The binder covers a surface of a bacterial translation initiation factor where the end of a helix runs through a glycine-rich loop into a β-sheet, beside a second loop rich in lysine. This surface offers exposed backbone for hydrogen bonds, small residues that allow a close approach, and positive charge around the edges. The binder is a 69-residue minibinder with three helices, the first two of which face the target.

Target sequence: MVKKKTPNPNPTERFIYREFGASENSEALQRGVPDLPPNQQSPRVETSSKGRKGKTVTIIRGFQANPETLTDLLKKLKNLCGAGGTLKENELEIQGDHKQRIVQYLQQLGYKAKGSGG

Starting binder sequence: SEEEEDRIYKEFVELSSELNLYLRKIGDEEGYKFIMGLQDWYADDDNPPMSVEEAKRYIKIFKEILKQR

Predicted complex (target, then binder):
């Protein structure tokens, strides 16, 4: 049995796959996710504690930007905070509690950023 | 206790981030990459967690370096 190309018989996953557009519109999706201008994006910044690994992380959600832009922004946020981080499904995570600093930085870039839970 | 361990890990993240900002400021790129990589490694839930004793050792080292800056 092939390991990567086994067909998925689940109808729900076929719908997810088609809506995701990997088979029909992958090139268009790759190019067709235009960035909104920063002043038309309202990312939310929140802190979260995850498990016993001593992880308070700052999570940023609500961007409408392509993956290349988000990867570049991640690099800038990691450098701003001196902290590790990752990009997961259009969300940015930065190690530690950097909510206030990240909100201010995103606002300086023109985003309508706000802290959540505060 | 669990609360004390969380406080130790929080201190590790805070000090390593402060040290990393200092290392970048002085142009110590190798030190910067080491600290950034350390944080990235432990940010990944698939990796083994840092032990409390390992965290305490890094905290001691980081405090000493930061004191002398």

All structures here are predicted, and every effect on binding is computed from them rather than measured.

## Candidate 1: Asp44→Met

The binder's Asp44, in helix 2, makes no lasting contact with the target. In the computational screen, Asp44→Met is predicted to weaken binding relative to the starting design. The variant cannot be placed reliably on the target, so contacts do not explain the loss. A negative charge here may suit the lysine-rich surface even at a distance. The edit is dropped.

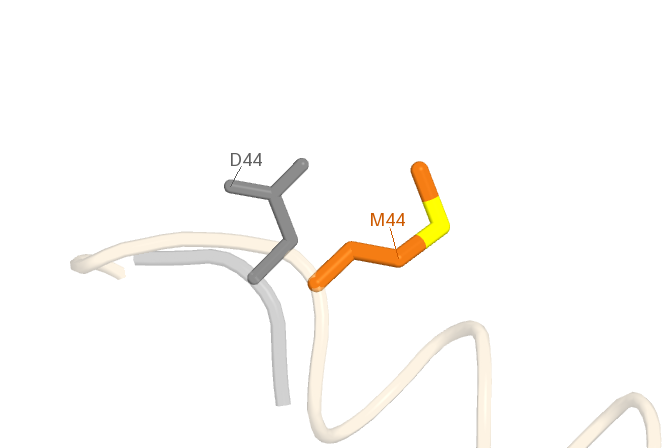
Asp44→Met, with the old side chain gray and the new one orange; target residues, blue in the close-ups, are too distant to appear here. In every panel, a dashed line is a polar contact in that particular model; a bond that most other predictions lack is treated as absent in the text.

## Candidate 2: Ser17→Asn and Asp44→Ser

The binder's Ser17, in helix 1, just grazes the target's Cys81, Gly82, Ala83 and His98, while binder Asp44 has no regular partner. According to the prediction, the variant with Ser17→Asn and Asp44→Ser binds the target worse than the best design so far. No dependable binding arrangement emerges. Asparagine may crowd the target's loop, or the lost charge may again matter. Neither edit is kept.

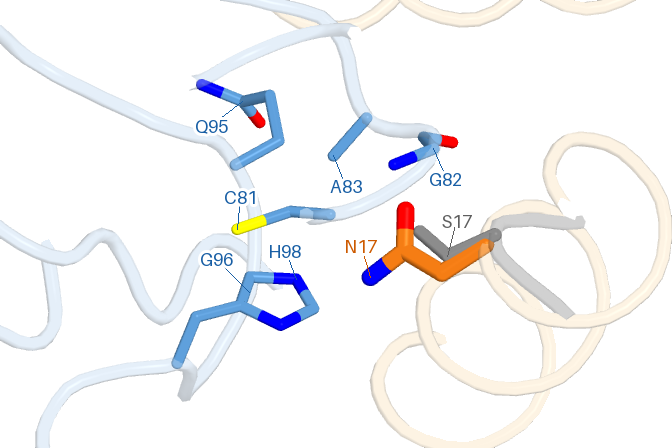
Ser17→Asn, laid onto the earlier pose, with target Cys81, Gly82, Ala83 and His98.

## Candidate 3: Ser17→Phe and Leu21→Gly

Ser17→Phe puts a large ring where the binder's serine skims the glycine-rich loop, and Leu21→Gly removes a side chain that rests on target Cys81 and Gly82. For binding to the target, the pair is predicted to be detrimental. The binder's position becomes uncertain. The ring may not fit, and glycine both gives up nonpolar contact and tends to destabilize a helix, so either edit could be responsible. The starting design stands.

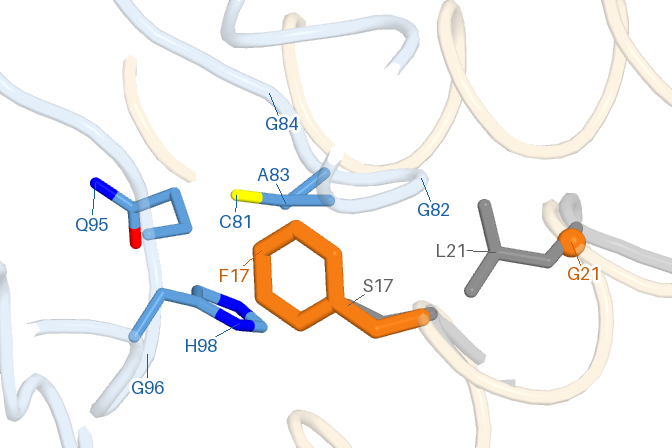
Ser17→Phe and Leu21→Gly, overlaid on the earlier pose, with target Cys81 through Gly84, Gln95 and His98.

## Candidate 4: Leu21→Trp and Arg24→Thr

Leu21→Trp enlarges the binder residue lying against target Cys81 and Gly82. Arg24→Thr shortens one that leans on target Asn79 and hydrogen-bonds to its backbone. Set against the best design so far, this variant is predicted to bind more weakly. Its placement is too doubtful for new contacts to be read. Tryptophan may be too bulky for this spot, and threonine may not reach the target's backbone. Both edits are discarded.

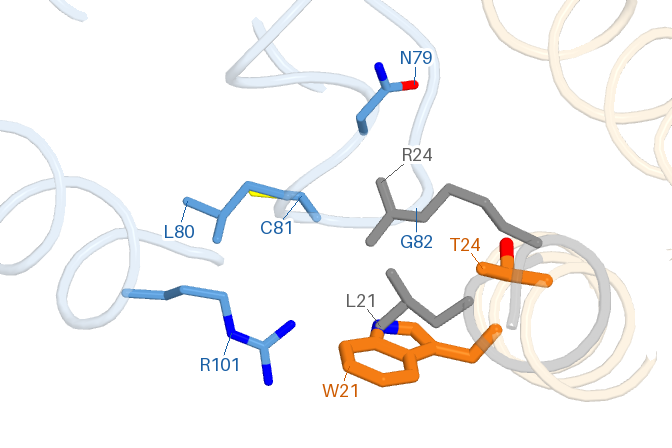
Leu21→Trp and Arg24→Thr with target Asn79, Leu80, Cys81, Gly82 and Arg101.

## Candidate 5: Asp40→Ser and Tyr42→His

In helix 2, the binder's Asp40 forms a salt bridge with target Lys78 and a hydrogen bond to the backbone of target Gly85. Binder Tyr42 bonds through its own backbone to target Lys55. The modelling suggests that Asp40→Ser with Tyr42→His may render the binder less potent at binding than the best design so far. No well-defined complex results. Histidine could in principle keep a backbone bond, which makes the missing carboxylate the likelier cause, though the pair cannot establish this. Neither edit goes forward.

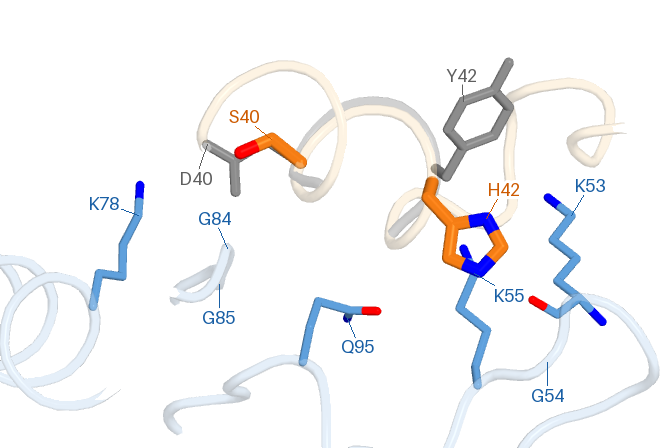
Asp40→Ser and Tyr42→His, laid onto the earlier pose, with target Lys53, Lys55, Lys78, Gly85 and Gln95.

## Candidate 6: Leu21→Phe and Asp40→Leu

Leu21→Phe places a ring at the binder's contact with target Cys81 and Gly82, and Asp40→Leu makes the partner of target Lys78 and Gly85 nonpolar. These edits leave the binder's predicted hold looser than that of the best design so far. The variant has no trustworthy docked position. Leucine can make neither of the aspartate's polar interactions, a plausible cost, but the larger ring may also contribute. The starting design remains in place.

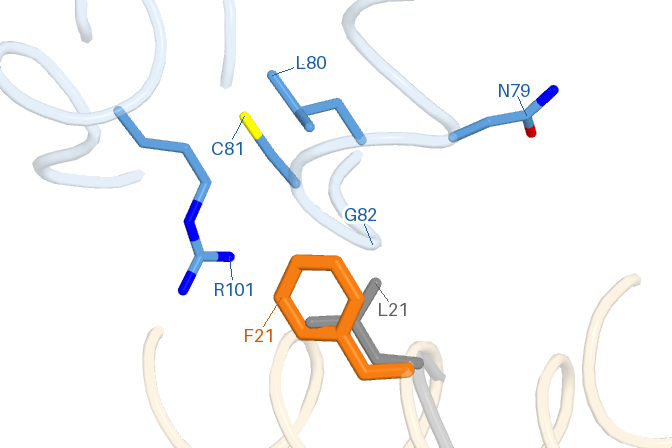
Leu21→Phe, overlaid on the earlier pose, with target Asn79 through Gly82 and Arg101.

## Candidate 7: Arg24→Lys

The binder's Arg24 lies against target Asn79 and bonds to its backbone. In the screen, Arg24→Lys is predicted to leave binding about unchanged. Lysine retains the hydrogen bond but loses the packing, which suggests that another long hydrogen-bond donor can stand in for arginine. With no clear gain, the edit is not adopted.

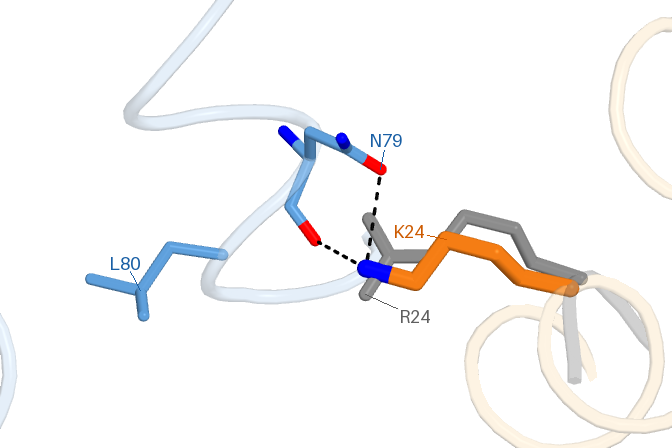
Arg24→Lys with target Asn79 and Leu80.

## Candidate 8: Gly31→Leu

The binder's Gly31 sits in helix 2 and has no persistent contact with the target. According to the prediction, the Gly31→Leu variant binds better than the best design so far. Leucine makes no steady contact either, so the benefit appears indirect. It favors a helix much more than glycine does, and may firm up helix 2 or fill space within the bundle. Gly31→Leu is carried forward.

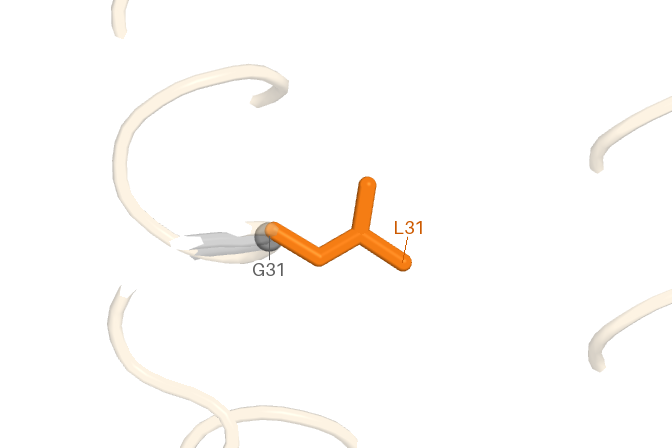
Gly31→Leu, with the old binder laid onto the new pose and no target residue near enough to draw.

## Candidate 9: Ser17→Asn and Gly37→Phe

In the design now carrying Leu31, binder Ser17 hydrogen-bonds to the backbone of target Gly82, and binder Gly37, in helix 2, has no stable target contact. For binding to the target, Ser17→Asn with Gly37→Phe is predicted to be strongly detrimental. The complex is no longer clearly defined. Each candidate that enlarges Ser17 fares worse, consistent with a tight space, but each also carries a second edit. Here the new phenylalanine could itself disturb the binder's packing. Both edits are dropped.

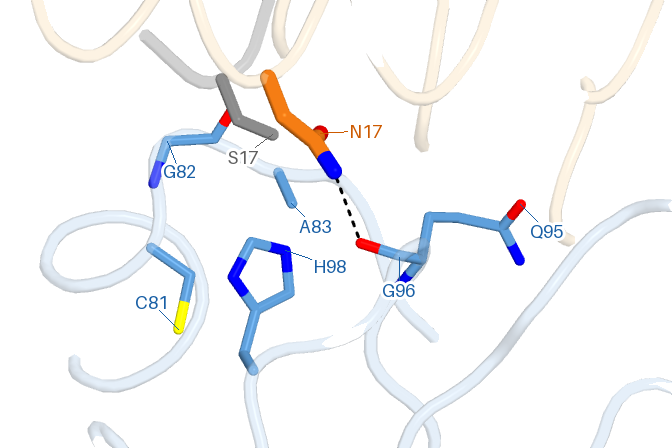
Ser17→Asn with target Cys81, Gly82, Ala83, Gln95, Gly96 and His98.

## Candidate 10: Asn20→Ser and Arg24→Gln

The binder's Asn20 sits against target Gly82 and bonds to its backbone, while binder Arg24 now only rests on target Asn79. Compared with the best design so far, the variant with Asn20→Ser and Arg24→Gln is predicted to bind about the same.

Serine keeps the contact with target Gly82 without the hydrogen bond, and glutamine bonds to the backbone of target Asn79. Elsewhere, binder Gln39 moves its hydrogen bond from the backbone of target Gly84 to that of Gly82, and binder Tyr42 settles against target Lys55 and Gln95. The gains and losses may roughly cancel, and the pair is not kept.

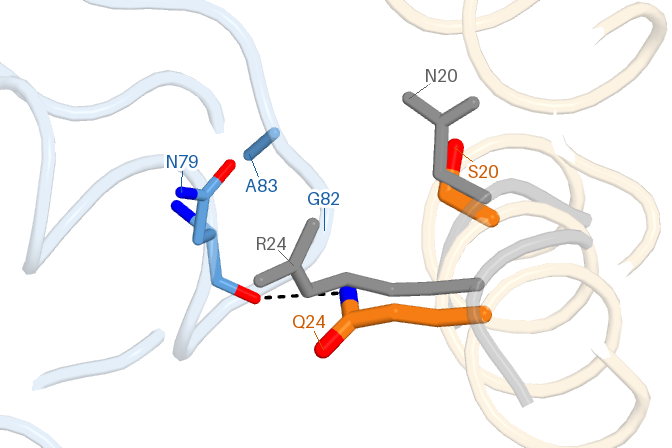
Asn20→Ser and Arg24→Gln with target Asn79, Gly82 and Ala83.

## Candidate 11: Val13→Glu

The binder's Val13, in helix 1, presses against target Gln95 on the sheet. By the prediction, Val13→Glu may render the binder less potent at binding than the best design so far. The variant finds no convincing position on the target. A compact nonpolar group probably suits this contact better than a carboxylate, which is costly to remove from water even near a positive surface. Valine stays.

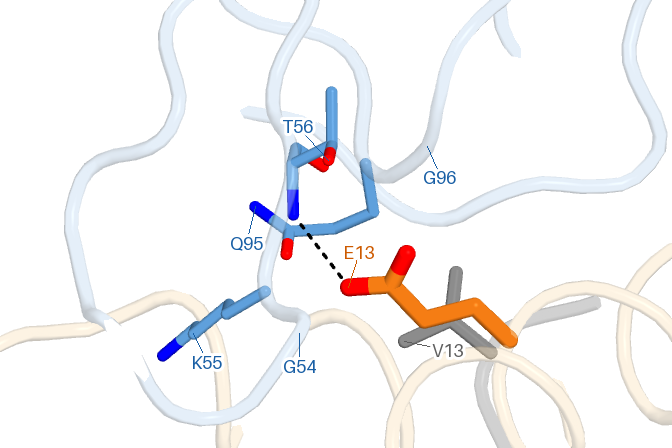
Val13→Glu with target Gly54, Lys55, Thr56, Gln95 and Gly96.

## Candidate 12: Gln68→Lys

The binder's Gln68, near the end of helix 3, does not engage the target. Gln68→Lys leaves the binder's modelled hold about as it is in the best design so far. Lysine finds no partner either, so this is probably an exchange of polar groups too remote to matter. It is not retained.

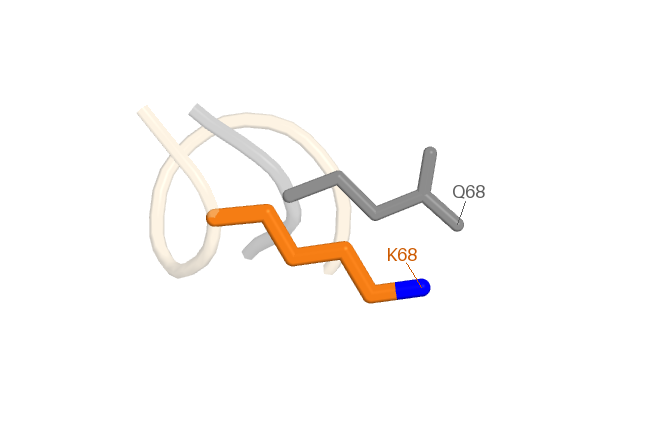
Gln68→Lys, with no target residue close enough to show.

## Candidate 13: Arg24→Gln and Trp41→Leu

The binder's Arg24 rests on target Asn79, and its Trp41, in helix 2, has no consistent target contact. In the computational screen, Arg24→Gln with Trp41→Leu is predicted to strengthen binding greatly over the best design so far.

Glutamine both lies against target Asn79 and bonds to its backbone. The binder also shifts on the target and gains contacts around the far end of helix 2: its Tyr42 meets target Lys55, its Ala43 meets target Gly85, and its Asp46 forms a salt bridge with target Lys55.

Removing the bulky tryptophan may let helix 2 seat differently. Arg24→Gln brings no net gain in candidate 10, but Asn20→Ser could mask a benefit there, so neither edit can take sole credit here. Both are carried forward alongside Gly31→Leu.

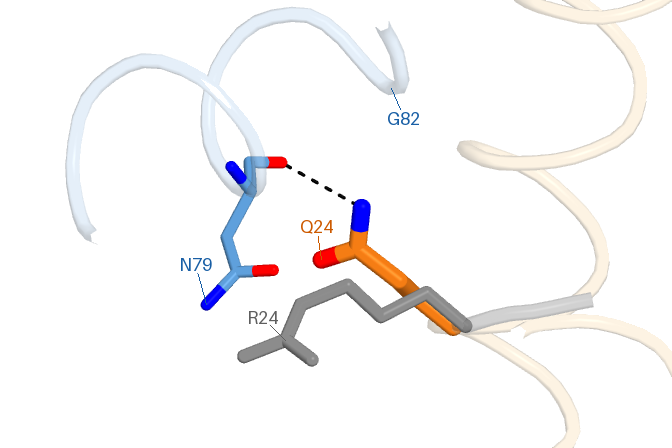
Arg24→Gln with target Asn79 and Gly82.

## Candidate 14: Ile65→Leu

The binder's Ile65 lies in helix 3, away from the interface. According to the prediction, the Ile65→Leu variant binds much like the best design so far. Leucine also stays clear of the target and, being similar in size and character, probably plays the same part in the fold. Isoleucine remains.

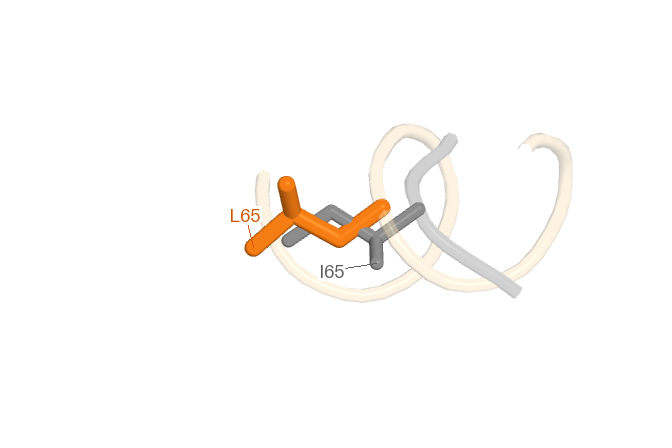
Ile65→Leu, with no target residue within drawing range.

## Candidate 15: Tyr32→Phe

The binder's Tyr32, in helix 2, hydrogen-bonds to target Asn79, and Tyr32→Phe removes only its hydroxyl. For binding to the target, this edit is predicted to be highly detrimental. The remaining ring scarcely reaches target Asn79, and the distant salt bridge between binder Asp46 and target Lys55 also disappears. The hydroxyl's bond therefore seems to help set the position of the whole helix. Tyrosine is retained.

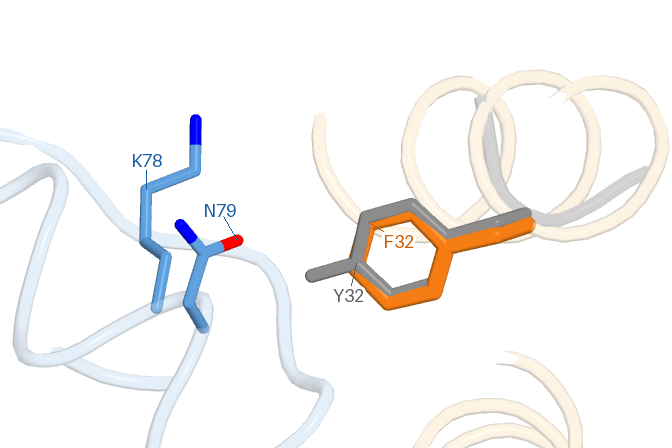
Tyr32→Phe with target Lys78 and Asn79.

## Candidate 16: Asn47→Tyr

The binder's Asn47, in the loop after helix 2, has no settled contact with the target. Side by side, the Asn47→Tyr variant and the best design so far are expected to bind about equally. Tyrosine gains no lasting contact, suggesting that extra bulk here adds little to the interface. The edit is left out.

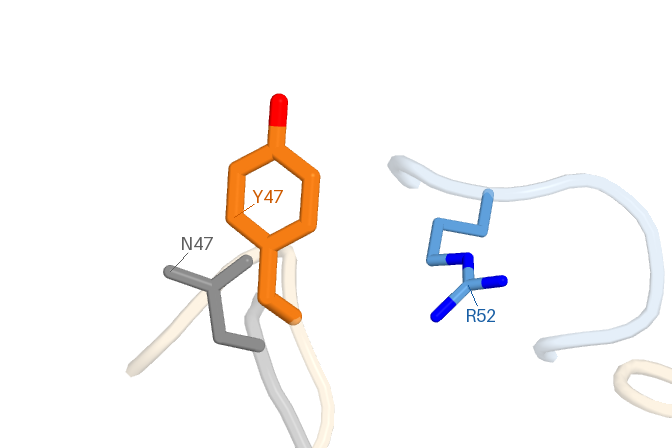
Asn47→Tyr with target Arg52.

## Candidate 17: Tyr9→Ser

The binder's Tyr9, in helix 1, lies against target Lys53. The prediction is that Tyr9→Ser may render the binder far less potent at binding than the best design so far. Serine only brushes target Lys55. Binder Ala43 also loses its contact with target Gly85, and binder Asp46 its salt bridge to target Lys55. The ring probably offers a broad surface to the lysine's hydrocarbon chain and so steadies this end of the interface. The edit is dropped.

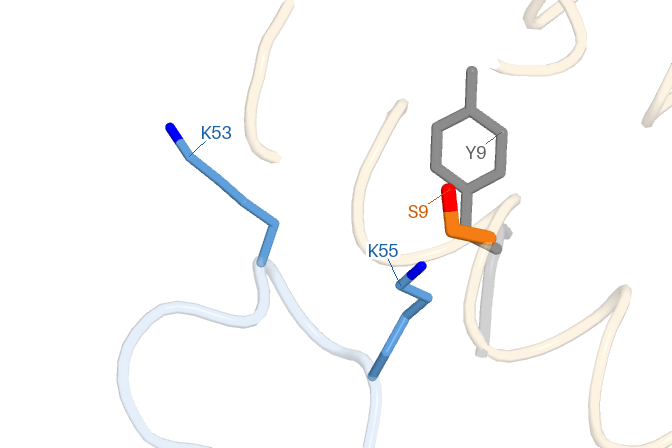
Tyr9→Ser with target Lys53 and Lys55.

## The resulting design

The best design overall comes from candidate 13 and carries Arg24→Gln, Gly31→Leu and Trp41→Leu. It is predicted to bind far better than the starting design, and its interface is modelled with confidence.

Final binder sequence: SEEEEDRIYKEFVELSSELNLYLQKIGDEELYKFIMGLQDLYADDDNPPMSVEEAKRYIKIFKEILKQR

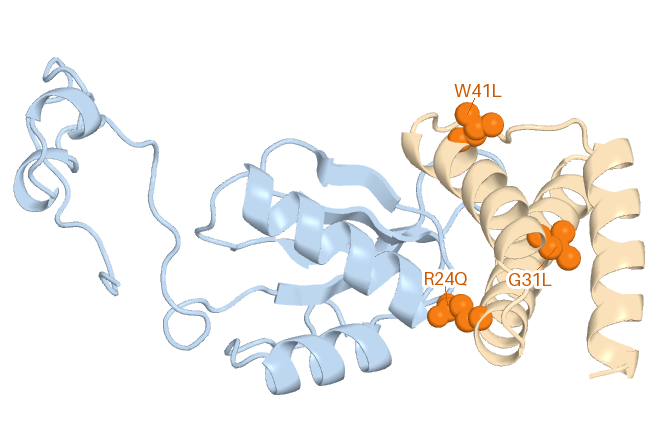
The whole final complex, with the target pale blue, the binder pale orange and the side chains that differ from the start as orange spheres.

## What this target wants from a binder

The predictions favor a binder that hydrogen-bonds to the exposed backbone from target Asn79 to Gly85. Binder Ser17 and Asn20 bond to target Gly82, binder Gln39 to target Gly84, and binder Asp40 to target Gly85 while also pairing with target Lys78. Binder Leu21 and Met36 add nonpolar contact along the same stretch. Facing target Asn79, the binder does best with a tyrosine at position 32, hydroxyl included, and accommodates a long donor at position 24, whether glutamine, arginine or lysine.

Toward the lysine-rich loop, the favored binder has an aromatic ring at position 9 against target Lys53 and a compact nonpolar residue at position 13 against target Gln95. Its Asp46 pairs with target Lys55, although that aspartate is never itself edited. Behind the interface, the predictions favor leucine at binder position 31 and, together with Gln24, at position 41.

Single edits argue against removing the binder's Tyr32 hydroxyl, cutting Tyr9 down to serine, putting an acid at position 13 or replacing Asp44 with methionine. Paired edits argue, less certainly, against enlarging Ser17, exchanging Leu21 for glycine or an aromatic residue, and giving up the charge of Asp40. The edits tried at binder positions 47, 65 and 68 leave predicted binding essentially unchanged.